Shaping a minibinder against nematode profilin

The starting design is a helical minibinder of 94 residues that lies across helices near the two ends of its target's chain. That target is a nematode profilin, an actin-binding protein. Every structure and outcome here is a computer prediction, with nothing measured in the laboratory.

Target: MSGWNAYIDTMTGSAPSIKRAAIVGAADGAVWARTEDTNQFKASEVELKAFVALFDDITNVPSKGADIEGVHYVVPRVEESLIFGKKENTGFFAAKTKSAVLIAVYEGPNEVASQVRKAVESMQTYLTSAGY

Starting design: SLADRRFEAFARDAVLRLAADPGDRALKRRVVRASAKNPNGARILGAVLRDARDAGKITESQKKSILALGFIGFGEAEEGNEEEGDRLLDRLPN

Binder helix 4 supplies most of the interface, setting K64, L67, A68, F71 and F74 around the target's Y7 and Y126. Helix 3 adds A42, while helix 5 meets the target between D9 and S14. Each step makes one or two swaps in the current lead, the best binder so far, and is judged against it.

Step 1. Binder A42 rests on target Y126 and S129, and binder L67 on target Y7, Y126, A130 and Y132. What do A42L and L67D together do to predicted affinity?

Result: They lower it sharply, and no reliable pose emerges. Burying a charge among aromatic rings is probably costly, though the larger residue at 42 may share the blame.

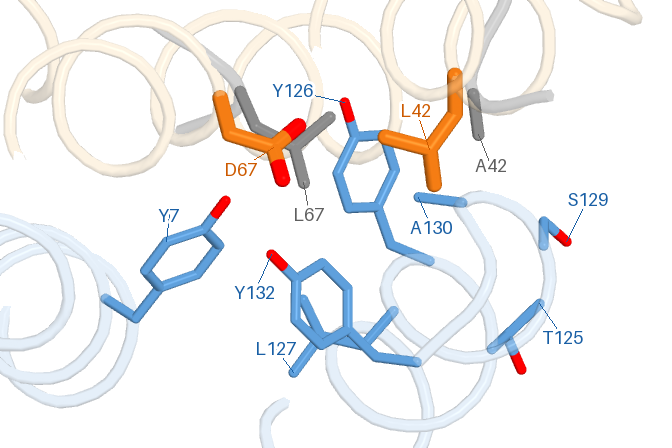
L67D and A42L, laid onto the earlier pose near target Y7, Y126, S129 and Y132, with old side chains gray, new ones orange and target residues blue. In every panel, a dashed line is a polar contact in that particular model; a bond that most other predictions lack is treated as absent in the text.

Step 2. Binder F71 nestles among target Y7, T10, S122, M123 and Y126. Would F71W make the binder better?

Result: Probably not; predicted binding is worse and the pose uncertain. Tryptophan's double ring may be too large for this pocket.

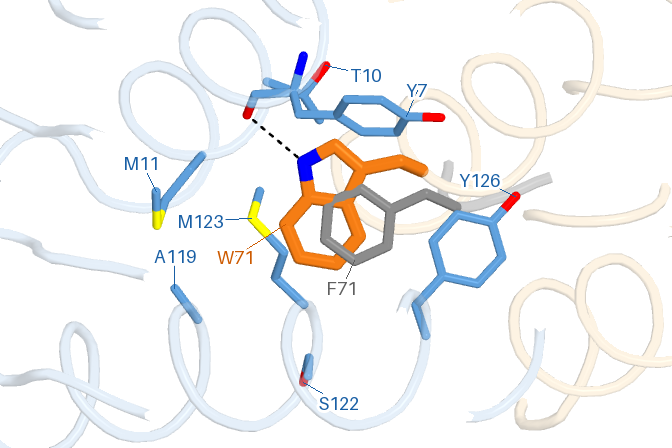
F71W among target Y7, T10, M123 and Y126.

Step 3. Binder F74 lies against target S122, T125 and Y126, while binder R91 touches target G13 and hydrogen-bonds to T12 and the D9 backbone. What is the expected effect of F74G with R91E?

Result: Binding is expected to diminish greatly, with no dependable pose. Glycine removes a broad packing surface, and glutamate puts negative charge near target D9. Either could be responsible.

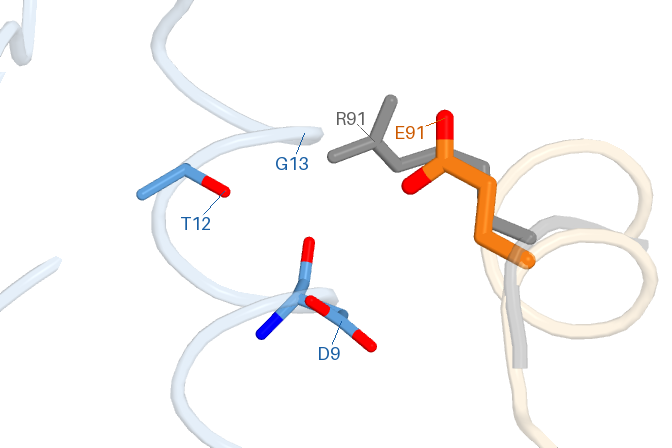
R91E, laid onto the earlier pose beside target D9, T12 and G13.

Step 4. Binder L67 sits among target Y7, Y126, A130 and Y132. How does L67Y alone change predicted binding?

Result: It erodes predicted binding badly, and the binder cannot be placed with confidence. A space that suits leucine likely cannot take a longer ring with a polar tip.

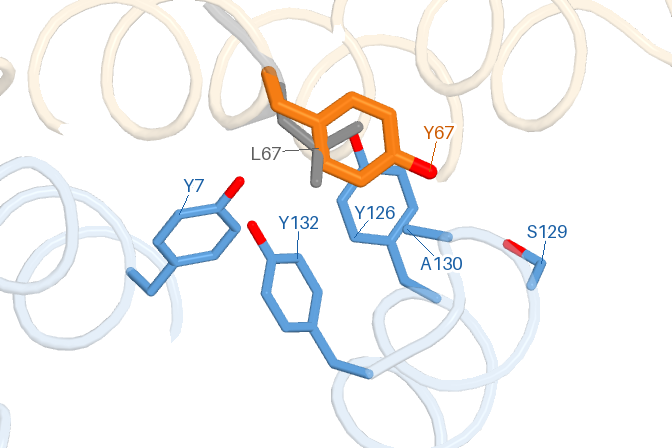
L67Y among target Y7, Y126, A130 and Y132.

Step 5. Binder A42 meets target Y126 and S129, and binder R91 reaches target D9, T12 and G13. Should we expect A42G with R91N to leave binding intact, or change it?

Result: Expect it to stay about intact, so the lead is unchanged. Both new residues only graze the target, while binder K63 gains a hydrogen bond to target Y132. That bond may offset the losses, or the lost contacts may matter little.

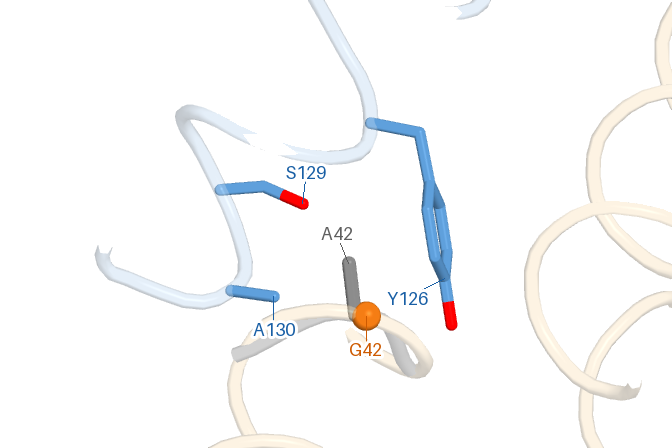
A42G beside target Y126, S129 and A130.

Step 6. Binder G70, in helix 4, just brushes target Y126. What does G70E do to predicted affinity?

Result: It lowers it steeply, leaving no trustworthy pose. Glycine probably lets the helix approach the tyrosine too closely for a long, charged side chain to fit.

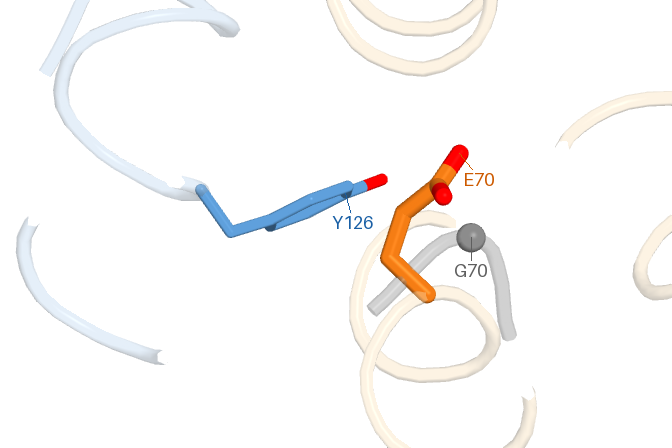
G70E, laid onto the earlier pose next to target Y126.

Step 7. Binder S61 lightly touches target S2 and G3, and binder E84 skims target G13 and S14. Would S61N with E84F make the binder better?

Result: Probably, yes; predicted binding is far better, and this becomes the current lead. N61 hydrogen-bonds to the backbone of target G3 and F84 rests on target S14, although binder R87 loses its bond to target G13 and binder L88 leaves target T10. Asparagine's longer reach and phenylalanine's broad face may secure opposite edges of the site, but their contributions cannot be separated.

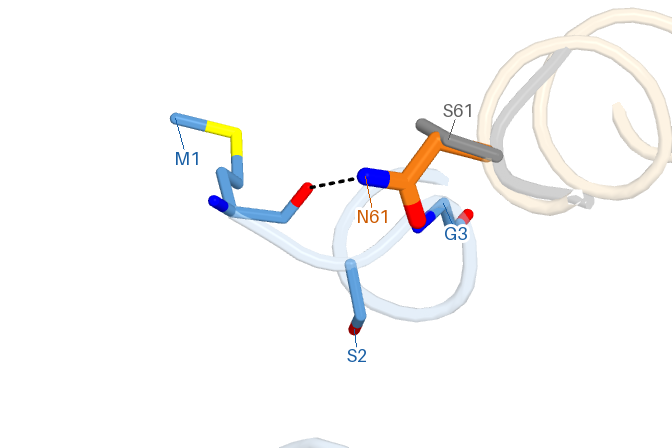
S61N beside target M1, S2 and G3.

Step 8. Binder R43, in helix 3, grazes target S129, and binder R91 still bonds to target D9 and T12. What effect should R43K with R91A have?

Result: Binding is expected to fall greatly, and no clear pose is found. Losing R91's bonds is a tempting explanation, yet the variant carrying R91N held up without them. The contacts do not settle the cause.

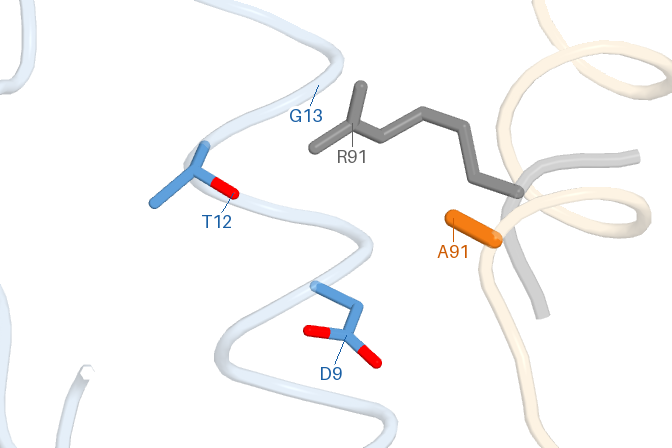
R91A, laid onto the earlier pose near target D9, T12 and G13.

Step 9. Binder L92, in the loop after helix 5, leans on target A6. How does L92K change predicted binding?

Result: It erodes it. Lysine finds no lasting partner, though binder K63 gains a hydrogen bond to target Y132. The small nonpolar contact with target A6 seems worth keeping.

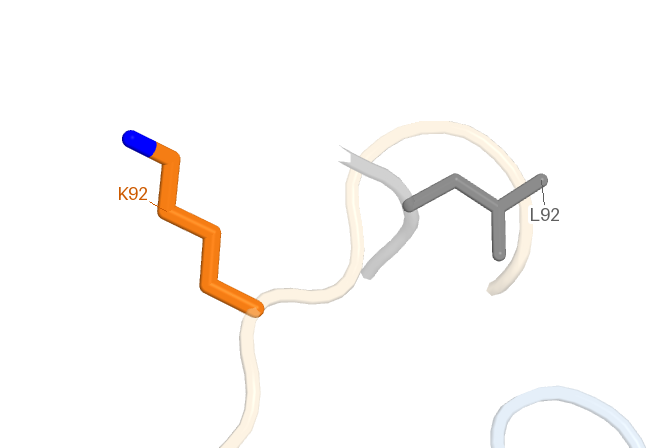
L92K, with the old binder laid onto the new pose and no target residue close enough to draw.

Step 10. Binder A42 rests on target Y126 and S129, and binder N61 bonds to the backbone of target G3. Should we expect A42Y with N61F to leave binding intact, or change it?

Result: Expect a large change for the worse, with no reliable pose. Tyrosine may crowd position 42, and phenylalanine cannot make asparagine's hydrogen bond; either could matter.

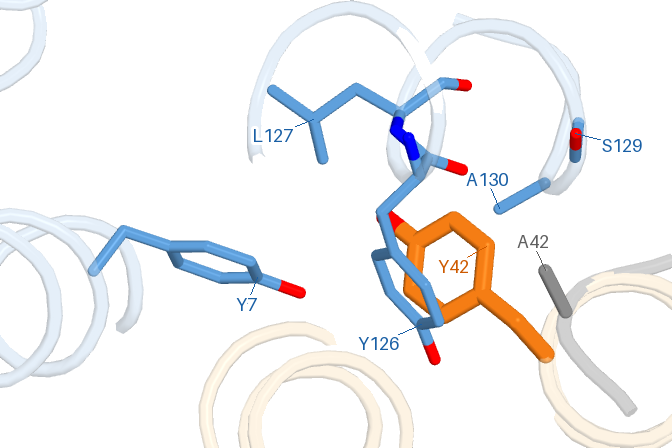
A42Y, laid onto the earlier pose near target Y126, S129 and A130.

Step 11. Binder K64 lies against target G3 and W4, its backbone bonded to target Y7. What does K64I do to predicted affinity?

Result: It raises it greatly, and the swap joins the current lead. I64 keeps those contacts and adds packing against target Y7, while binder K63 bonds to target Y132. A branched hydrocarbon probably suits this aromatic patch better than a flexible, charged lysine.

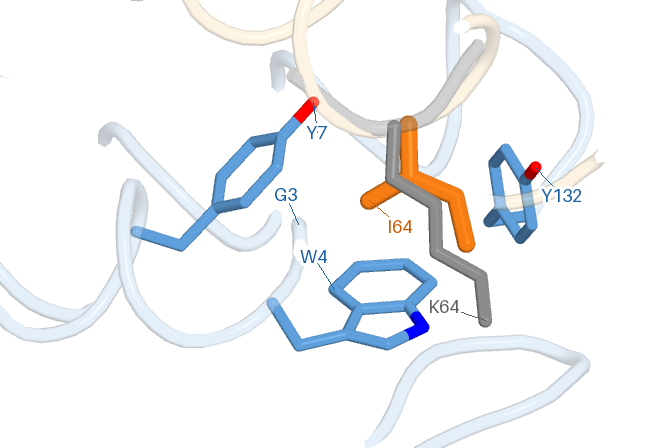
K64I among target G3, W4, Y7 and Y132.

Step 12. Binder G75, in helix 4, has no consistent target contact. Would G75L make the binder better?

Result: Probably, yes; predicted binding improves, and the current lead takes the swap. L75 skims target T10, S14 and S122, and binder I72 settles against T10. Binder F71 loses contact with target S122, and binder E79 its salt bridge to target K118. Leucine may help by filling a gap.

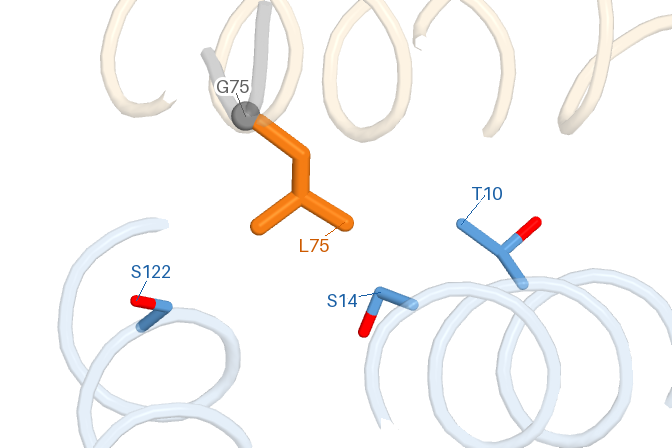
G75L near target T10, S14 and S122.

Step 13. Binder F71 now contacts target Y7, T10, M123 and Y126. What is the expected effect of F71I?

Result: Binding is expected to diminish. Binder positions 71 and 72 lose target T10, and the backbone bonds from 67 and 71 to target Y126 disappear. Isoleucine seems to underfill a pocket that tryptophan may overfill.

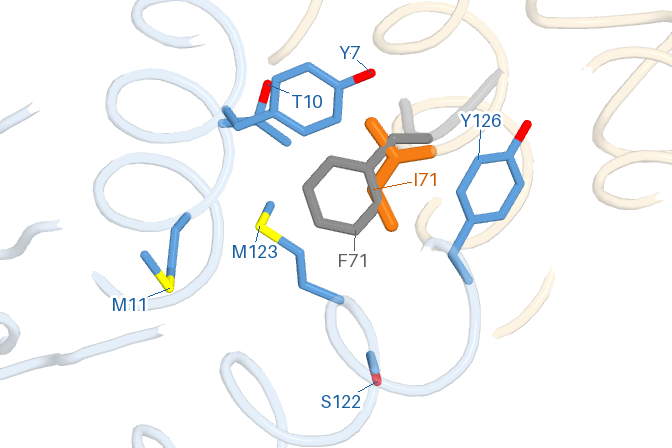
F71I among target Y7, T10, M123 and Y126.

Step 14. Binder G70 still only brushes target Y126. How does G70V change predicted binding?

Result: It erodes it severely. Valine presses on Y126 and some contacts form elsewhere, but binder I64 and F71 lose their backbone bonds to target Y7 and Y126. As with glutamate, added bulk probably displaces the helix.

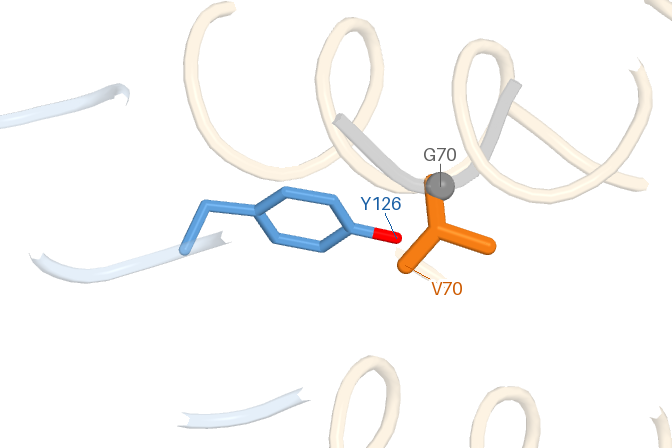
G70V next to target Y126.

Step 15. Binder R29, in helix 2, makes no lasting contact with the target. Should we expect R29Q to leave binding intact, or change it?

Result: Expect it to stay intact, probably because glutamine is equally uninvolved. The swap is not kept.

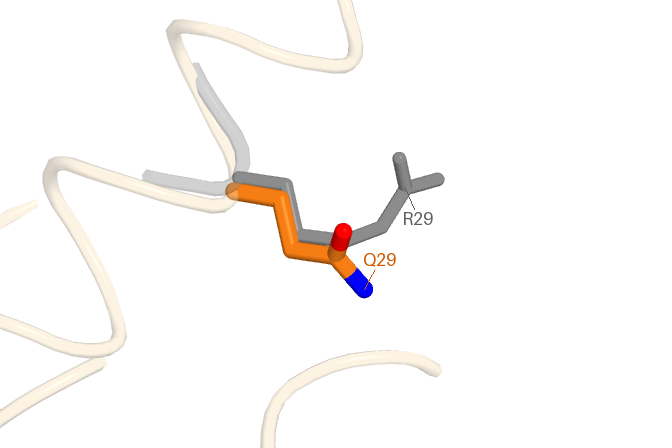
R29Q, with no target residue close enough to draw.

Step 16. Binder G46 grazes target A130, and binder L88 covers target G13 and S14. What do G46A and L88S do to predicted affinity?

Result: They lower it. A46 sits against target A130, but S88 merely skims target T10. Binder A42 and R91 lose their packing on target S129 and G13, while binder E60 and K63 gain contacts with target Y132. Lost leucine packing, crowding at 46 or both could explain the drop.

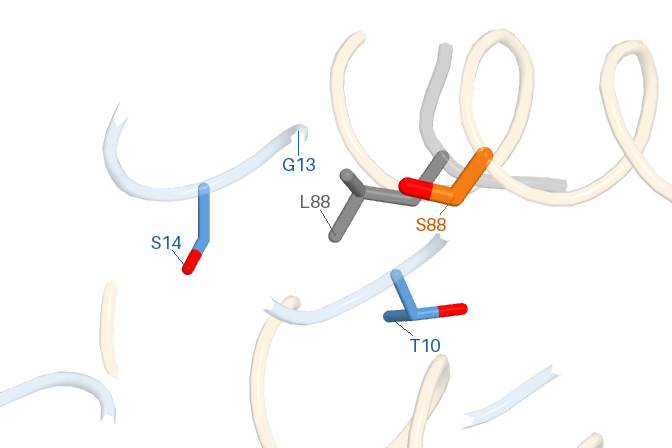
L88S near target T10, G13 and S14.

Step 17. Binder E78 forms a salt bridge with target K118 and a hydrogen bond with S122, while binder L92 touches target A6. Would E78Q with L92I make the binder better?

Result: Probably not; predicted binding looks unchanged, and the lead stays. Q78 keeps the hydrogen bond and I92 the packing, suggesting that the salt bridge is dispensable.

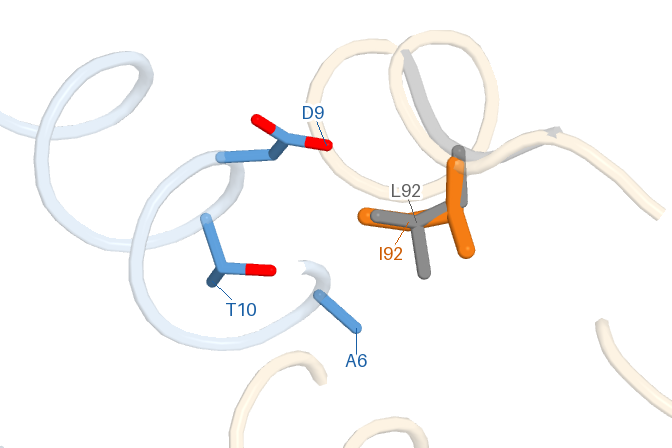
L92I near target A6, D9 and T10.

Step 18. Binder I64 rests against target G3, W4 and Y7. What effect should I64V have?

Result: No meaningful effect is expected, and isoleucine stays. Valine loses the backbone bond to Y7 but touches the same residues, so branched nonpolar packing seems to be what counts.

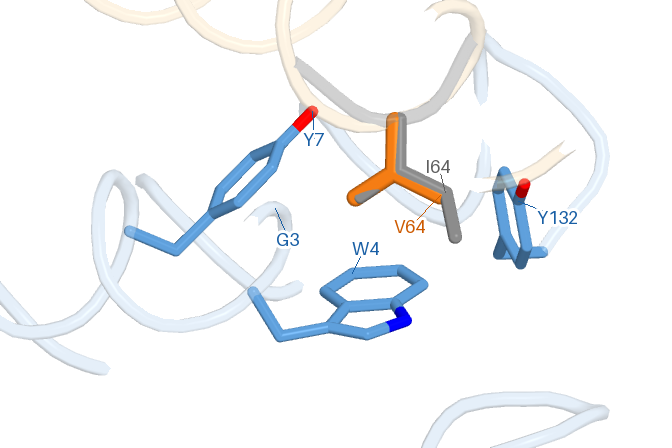
I64V among target G3, W4, Y7 and Y132.

The best design overall carries S61N, K64I, G75L and E84F. It has a confidently modelled interface and is predicted to bind far better than the start.

Final design: SLADRRFEAFARDAVLRLAADPGDRALKRRVVRASAKNPNGARILGAVLRDARDAGKITENQKISILALGFIGFLEAEEGNEEFGDRLLDRLPN

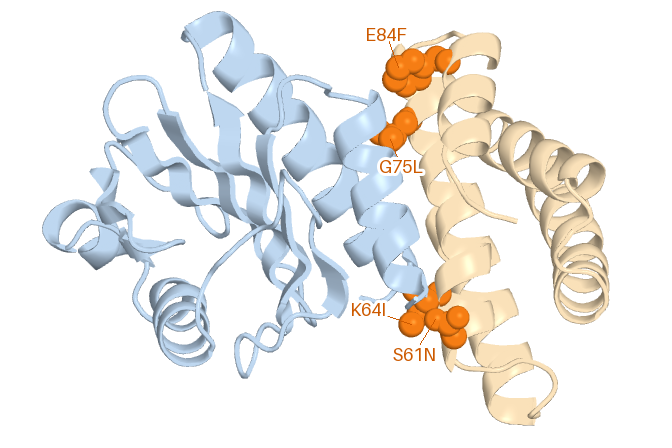
The final complex, with the target pale blue, the binder pale orange and side chains that differ from the start as orange spheres.

Against this profilin, the predictions favor a closely fitted nonpolar face on binder helix 4, laid over target Y7 and Y126. On the binder, that means isoleucine or valine at 64, leucine at 67 and 75, phenylalanine at 71 and glycine at 70, supported by a nonpolar loop residue at 92. Paired swaps suggest, less firmly, a small residue at 42, asparagine at 61, no charge at 67, phenylalanine at 74 and 84, and leucine at 88. The predictions disfavor charge at 70 or 92, added bulk at 67, 70 or 71, and giving up the ring at 71.